# Nanobody variants against a helical site on a mycobacterial ATP-binding protein

A methionine on a target helix lies at the center of this site, with nonpolar neighbors beside it and charged residues around them. The target is an ATP-binding protein from Mycobacteriaceae, and the binder is a nanobody (VHH). All structures are computed, and every statement about binding comes from a prediction of the interface, not from measurement.

Target sequence: MAQPDTPYVLNTTTGPETLNAIQQTLDHVWSAHDIPEMVRMYMDLAVGEIGANIIEHSGGGKPVHLRMEVRVLPESIQAIFTDDGRPSPIDLSEAEMPDGFSERGRGLAIAHRVLDELSYRRDSDGNHWTLVRSRAE

Starting nanobody: EVQLVESGGGLVQPGGSLTLSCAASGFLSPGYLTAWYRQAPGKKRELVAGIGWFGRLHYMDSVKGRFTISRDNAKNSVYLQMNSLRAEDTAVYYCATLSVRGGIMLDVWGQGTLVTVSS

Folding the sequences together gives this model.
Amino acid sequence: MAQPDTPYVLNTTTGPETLNAIQQTLDHVWSAHDIPEMVRMYMDLAVGEIGANIIEHSGGGKPVHLRMEVRVLPESIQAIFTDDGRPSPIDLSEAEMPDGFSERGRGLAIAHRVLDELSYRRDSDGNHWTLVRSRAE
Amino acid sequence: EVQLVESGGGLVQPGGSLTLSCAASGFLSPGYLTAWYRQAPGKKRELVAGIGWFGRLHYMDSVKGRFTISRDNAKNSVYLQMNSLRAEDTAVYYCATLSVRGGIMLDVWGQGTLVTVSS
């Protein structure tokens, strides 16, 4: 009997094995849920990219504490990263729309094919990334 | 700038085999998703197979067990081995690479190679 509100959680200090741990967490999610192959593929890409960015940049060359939660919801999949590193140099909430013609500024554009939502927030507890994608192709 | 060139398409009889190649020029990060899509006349373009992070493989259900995707990093190339071909596999096959690295969406497509499965 599955608990659909219970997240799959990775808590770790970043290091050489962290990307593999992220992959293993996603493997558990895919093995437990009937998710279309394309949705898995695009979530793998998005989660991998954000995770790599945190590992490479958030600590300024030092390990950080990283938490990743993945939730499988009735109509979507949600991944949330939390880390205690330095602020991201790219802030989605302050991303400039250069003019009325480019609603997707450079740096953090989201392809409709990959994610429905990508957001970033920083507070006193650190960096928070939210990734959401529909379970439908 | 990355450019993709597909090759290996052609006419083949049902039950036959073909190998498609996708050669990339320019930089192709191991973190990119590289995939084969196909589009039959009057139908939507659909994912056939992909290879992405840590070599994780993805296949659409109808080709599973018949098609194999592989990557040769030294040659900056991705291959699609197609076996046990059927008439419904007739389509233009496209190689594409996708990345959101650094928040920039890179969506590069080849021009396509035609595969016709017919007796």

Numbering is sequential along each chain and follows no antibody scheme. Residues belong to the binder unless assigned to the target.

At the start, the central target M41 contacts binder L33 in CDR1, L47 in the framework and H58 in CDR2. Binder R56 forms salt bridges with target D27 and D44, while CDR3 reaches target E49 and R113. Each mutant is made from the best design so far.

## CDR3 and the neighboring loops

When S99→R + R101→E is modeled, the stability of the complex is essentially unaffected. S99 hydrogen-bonds to target E49 and R101 grazes it, whereas neither replacement holds a steady contact. The binder shifts, losing the hydrogen bond from Y37 to target Y42 but bringing its Y32 and V100 against target I110. These changes may offset each other, and the starting design is retained.

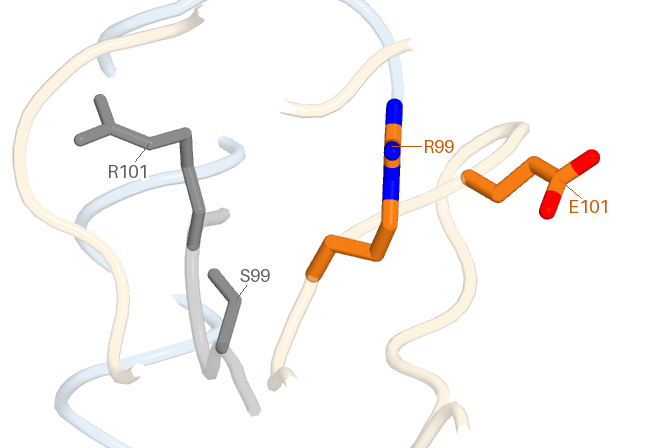
S99→R + R101→E, with the old binder overlaid on the new pose, old side chains gray and new ones orange; target residues, blue in other close-ups, are too distant to draw. Here and below, any dashes link polar atoms that lie close in one sampled model; a bond that most other predictions lack is treated as absent in the text.

For predicted binding to the target, Y59→R + G102→P is detrimental. Y59 in CDR2 only brushes target E37, and G102 in CDR3 brushes target E49 and I90. The mutant cannot be placed reliably on the target. Proline may restrict a turn that glycine allows, but the effects of the edits cannot be separated, and neither is kept.

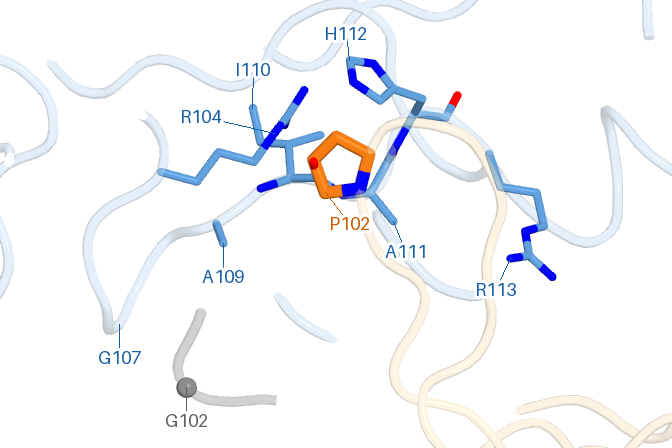
G102→P, overlaid on the earlier pose, near target R104, G107, I110 and R113.

Under M105→V, predicted binding to the target is better. Methionine at this CDR3 position rests on target A111. In the shifted pose, valine lies against target A109, I110 and R113, with a backbone hydrogen bond to that arginine. Elsewhere, Y32 gains target I110, and framework Y37 and L47 gain target M38 and E37, respectively. The shorter, branched side chain probably lets the loop settle closer to the helix. This mutant becomes the best design so far.

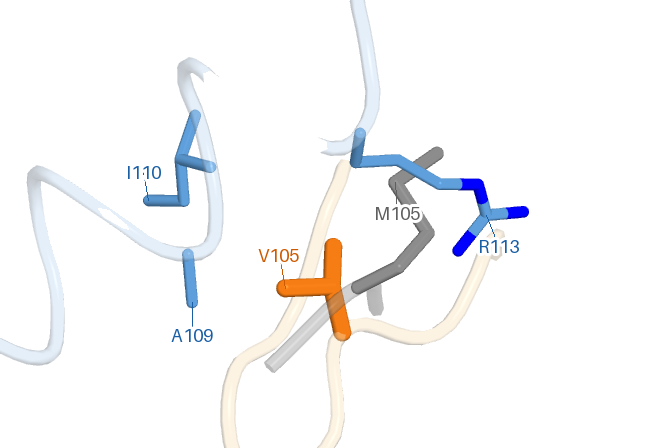
M105→V, with the old binder overlaid on the new pose, beside target A109, I110 and R113.

For this binder, Y32→K + D107→L is predicted to hinder binding. Y32 in CDR1 hydrogen-bonds to target R106 and contacts target I110, whereas lysine pairs with target E49. In CDR3, D107 gives up its salt bridge to target R113, and leucine meets target Y42 and V114, with a hydrogen bond between its backbone and that of target H112. The pose moves, and binder L33, Y37 and L47 lose contacts along the central helix, which may outweigh the gains. Both edits are dropped.

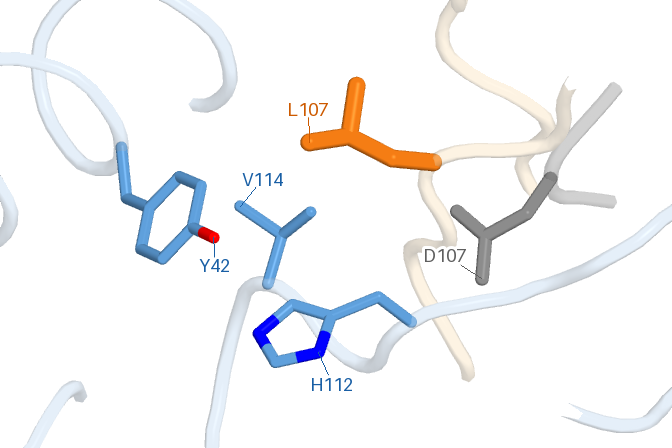
D107→L with target Y42, H112 and V114.

## CDR2 and the acidic side of the site

Judged against the best design so far, G50→Y + R56→T confers greatly diminished predicted binding. G50 lies just within reach of target M41, and R56 bridges target D27 and D44. No dependable pose emerges for the mutant. Threonine lacks the length and charge to replace arginine, and tyrosine may crowd the methionine, so either edit could be responsible.

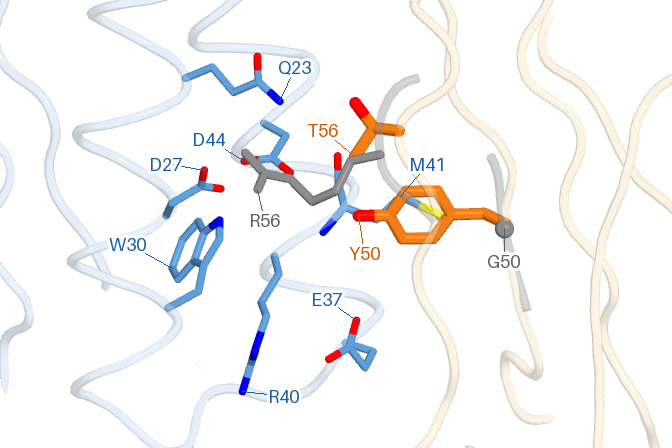
G50→Y + R56→T, overlaid on the earlier pose, with target residues including D27, M41 and D44.

The next mutant, R56→L + V105→L, is expected to be a far looser binder than the best design so far. Leucine at 56 cannot form the salt bridges to target D27 and D44, and leucine at 105 enlarges a side chain fitted against target A109, I110 and R113. The placement is again uncertain. Loss of R56 is common to this mutant and the previous one, which suggests that its charge matters, although neither isolates it.

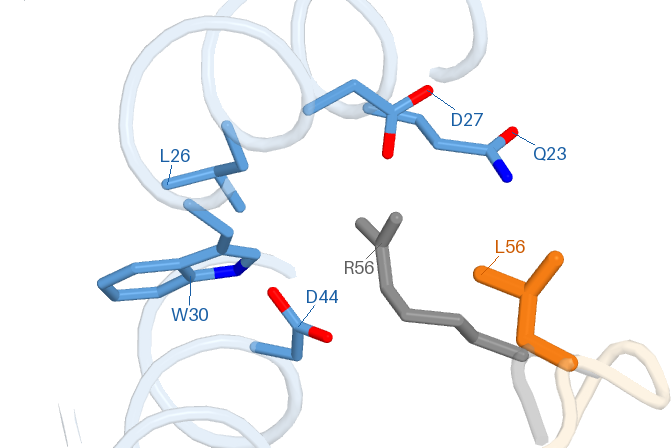
R56→L, overlaid on the earlier pose, with target Q23, L26, D27, W30 and D44.

When H58→D + L106→E is modeled, the complex is strongly destabilized. H58 hydrogen-bonds to target E37 and lies against target R40 and M41, while L106 in CDR3 only skims target R113. The mutant has no trustworthy pose. Aspartate would plausibly be repelled by target E37 and D44, though the glutamate may also contribute. The best design so far still carries only M105→V.

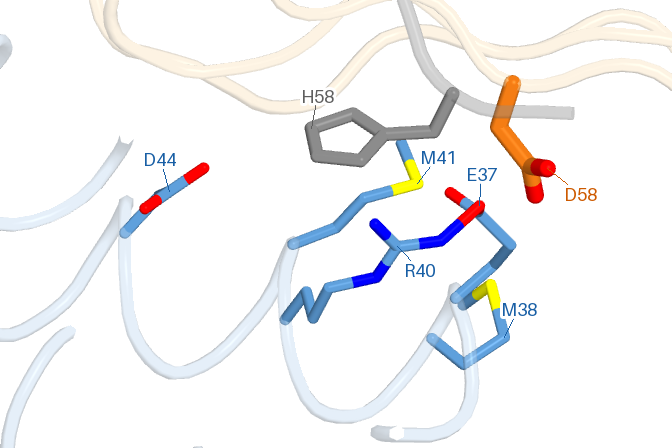
H58→D with target E37, M38, R40, M41 and D44.

For predicted binding to the target, G52→N is highly detrimental. Glycine at this CDR2 position makes marginal contact with target M41, and asparagine gains a hydrogen bond to target Q23. The binder shifts, however, and its Y32, L33 and Y37 lose their packing against target I110, Y42 and M38, respectively. The new bond and some added CDR3 contacts apparently fail to compensate, and the mutant is set aside.

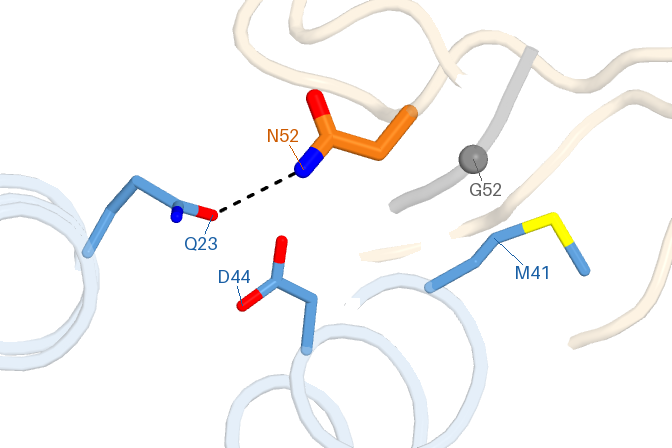
G52→N with target Q23, M41 and D44.

Under L28→T + G52→N, predicted binding to the target is far better. N52 now sits lightly against target D44 and L45. Nearby, W53 leaves target L45, G48 and E49, while binder F54 gains target E49 and A52, and binder Y32 also reaches that glutamate.

This mutant differs from the previous one only by L28→T, so that edit makes the difference when N52 is present. Position 28 in CDR1 has no steady target contact before or after, and the contacts do not explain its effect. An indirect influence on loop shape is possible, but L28→T is not tested alone. Both edits are carried forward with M105→V.

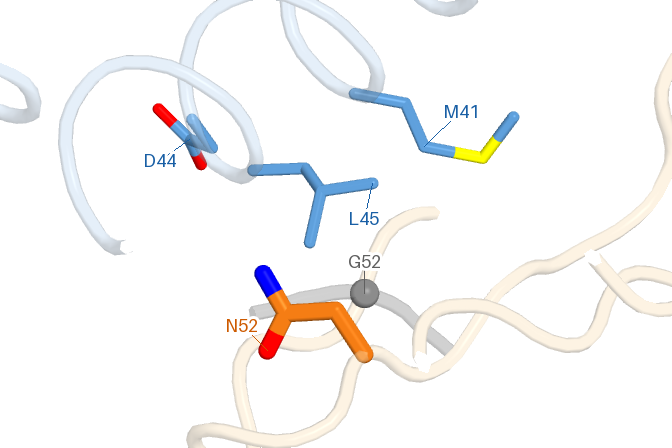
G52→N with target M41, D44 and L45.

## The CDR3 and CDR1 face

For this binder, G103→R is roughly binding-neutral in the prediction. G103 in CDR3 grazes target loop residues G100 and F101, and arginine reaches the backbone of target M97 with a hydrogen bond. A bond at the rim of the site may gain little over contact with water. The edit is not kept.

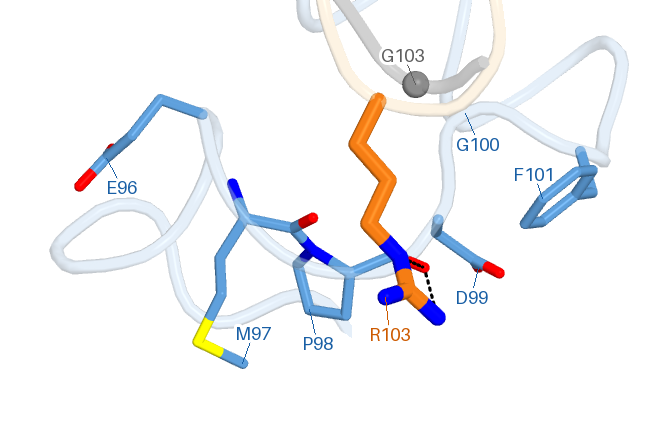
G103→R with target residues E96 through F101.

Judged against the best design so far, L98→N confers diminished predicted binding. L98 in CDR3 sits loosely among target Y42, L45, I110 and V114. Asparagine contacts target I110 more closely, but binder A35 and L47 lose target M41 and E37, respectively. A polar amide is probably costly in these nonpolar surroundings, and leucine is retained.

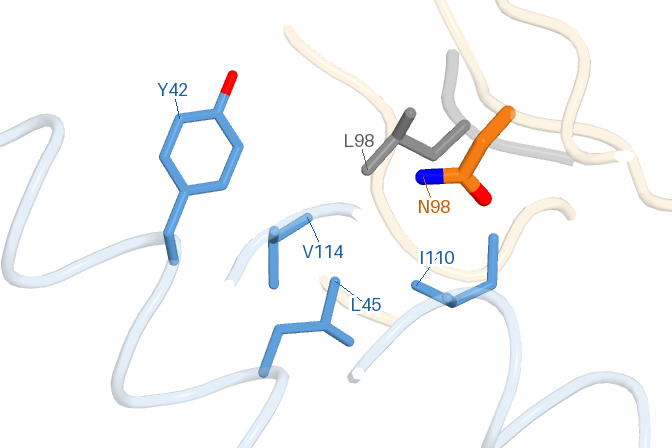
L98→N with target Y42, L45, I110 and V114.

With Y32→H under evaluation, the resulting nanobody is predicted to bind far more loosely than the best design so far. The tyrosine spans target E49, R106 and I110, whereas histidine makes only glancing contact with target L45. The pose shifts, and binder A35, L47 and F54 lose contacts on the central helix. The smaller, more polar ring seems unable to bridge the target helices as tyrosine does, so Y32 stays.

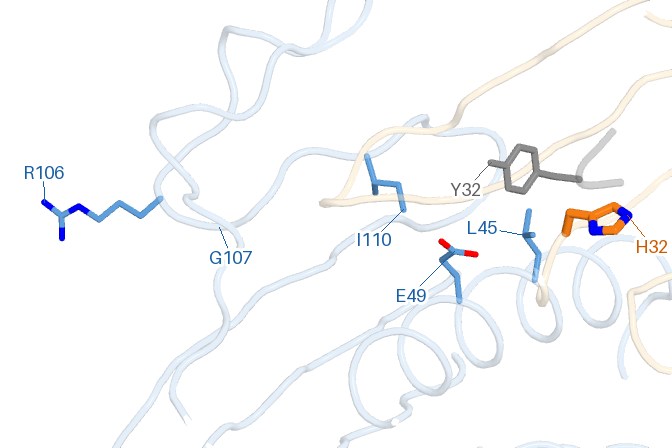
Y32→H with target L45, E49, R106, G107 and I110.

## CDR2 and CDR3 along the central helix

When G50→V + H58→K is modeled, the complex is severely destabilized. In the best design so far, H58 hydrogen-bonds to target E37 and D44 and rests on target R40 and M41, with binder G50 close to the same methionine. The mutant yields no reliable pose. Lysine suits the nearby acids in charge but lacks the ring, and valine may not fit where glycine does. Either could account for the loss, and neither is kept.

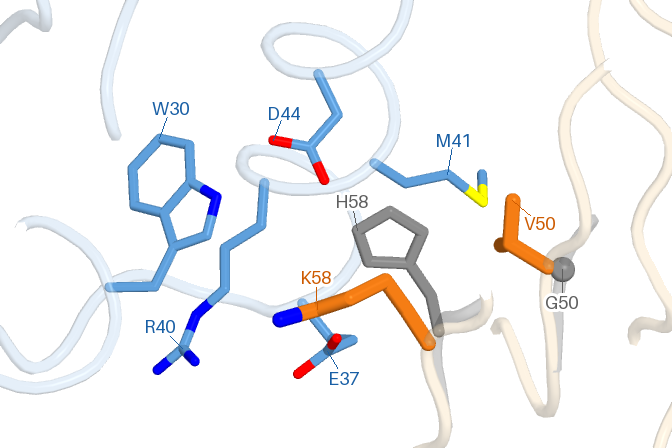
G50→V + H58→K, overlaid on the earlier pose, with target W30, E37, R40, M41 and D44.

For predicted binding to the target, V100→L is strongly detrimental. V100 in CDR3 fits against target R106 and I110, but leucine lies on target E49 instead. As the binder moves, its Y32, L33 and A35 lose target I110, Y42 and M41, respectively. A modest change in size and branching appears sufficient to unseat the neighboring loop, and valine is retained.

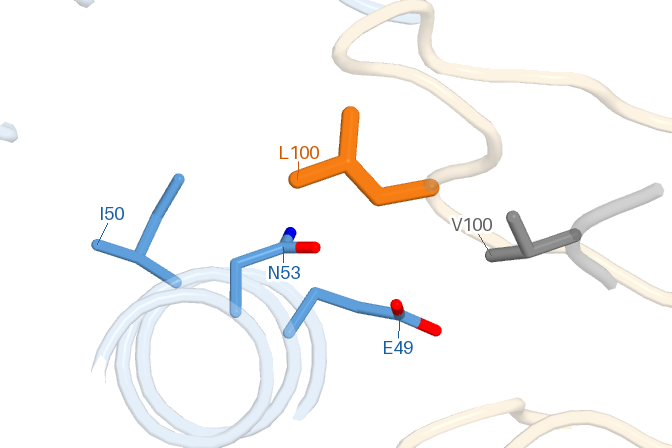
V100→L, with the old binder overlaid on the new pose, beside target E49, I50 and N53.

Under N52→R + V100→S, predicted binding to the target is far worse. N52 lies near target D44 and L45, and V100 supplies nonpolar contact with target R106 and I110. The mutant's position on the target is unresolved. Arginine may be too bulky despite the nearby acid, and serine would offer less nonpolar surface, but their contributions are not separated. Both edits are dropped.

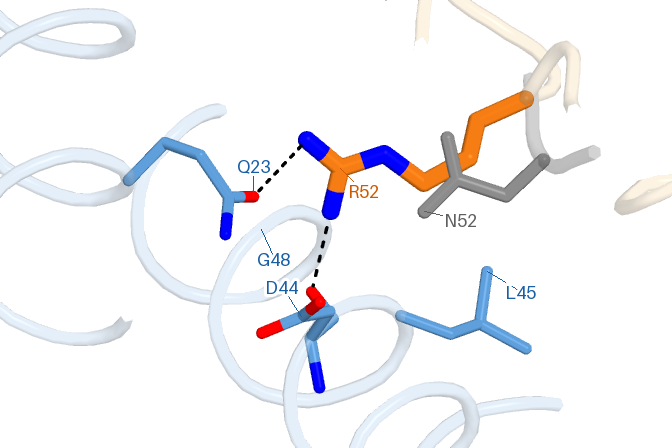
N52→R with target Q23, D44, L45 and G48.

## The whole interface

The best design overall carries L28→T + G52→N + M105→V. It is predicted to bind far better than the start, and its interface is modeled with confidence.

Final nanobody: EVQLVESGGGLVQPGGSLTLSCAASGFTSPGYLTAWYRQAPGKKRELVAGINWFGRLHYMDSVKGRFTISRDNAKNSVYLQMNSLRAEDTAVYYCATLSVRGGIVLDVWGQGTLVTVSS

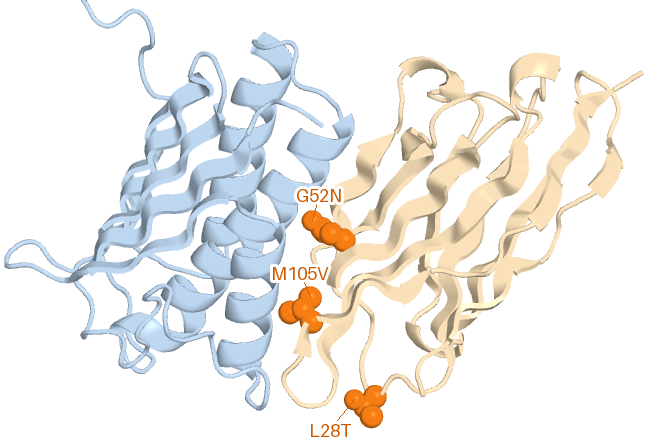
The final complex, with the target pale blue, the binder pale orange and the side chains that differ from the start as orange spheres.

The predictions favor a binder that covers target M38, M41, Y42 and L45 with nonpolar and aromatic side chains, here binder L33, A35, Y37 and L47. F54 extends this cover to target L19, G48 and A52. On the acidic side, they favor a long cation at 56 for target D27 and D44, and a hydrogen-bonding ring at 58, although these positions change only in paired edits. Around target I110, they favor tyrosine at 32, compact valines at 100 and 105, and nonpolar leucine at 98. Asparagine at 52 is favored only alongside threonine at 28.

The predictions disfavor replacing Y32 or V100 and, on the weaker evidence of paired edits, adding bulk at G50 or proline at G102. A new hydrogen bond or salt bridge is not enough to improve predicted binding, particularly when it comes with a loss of packing along the central helix.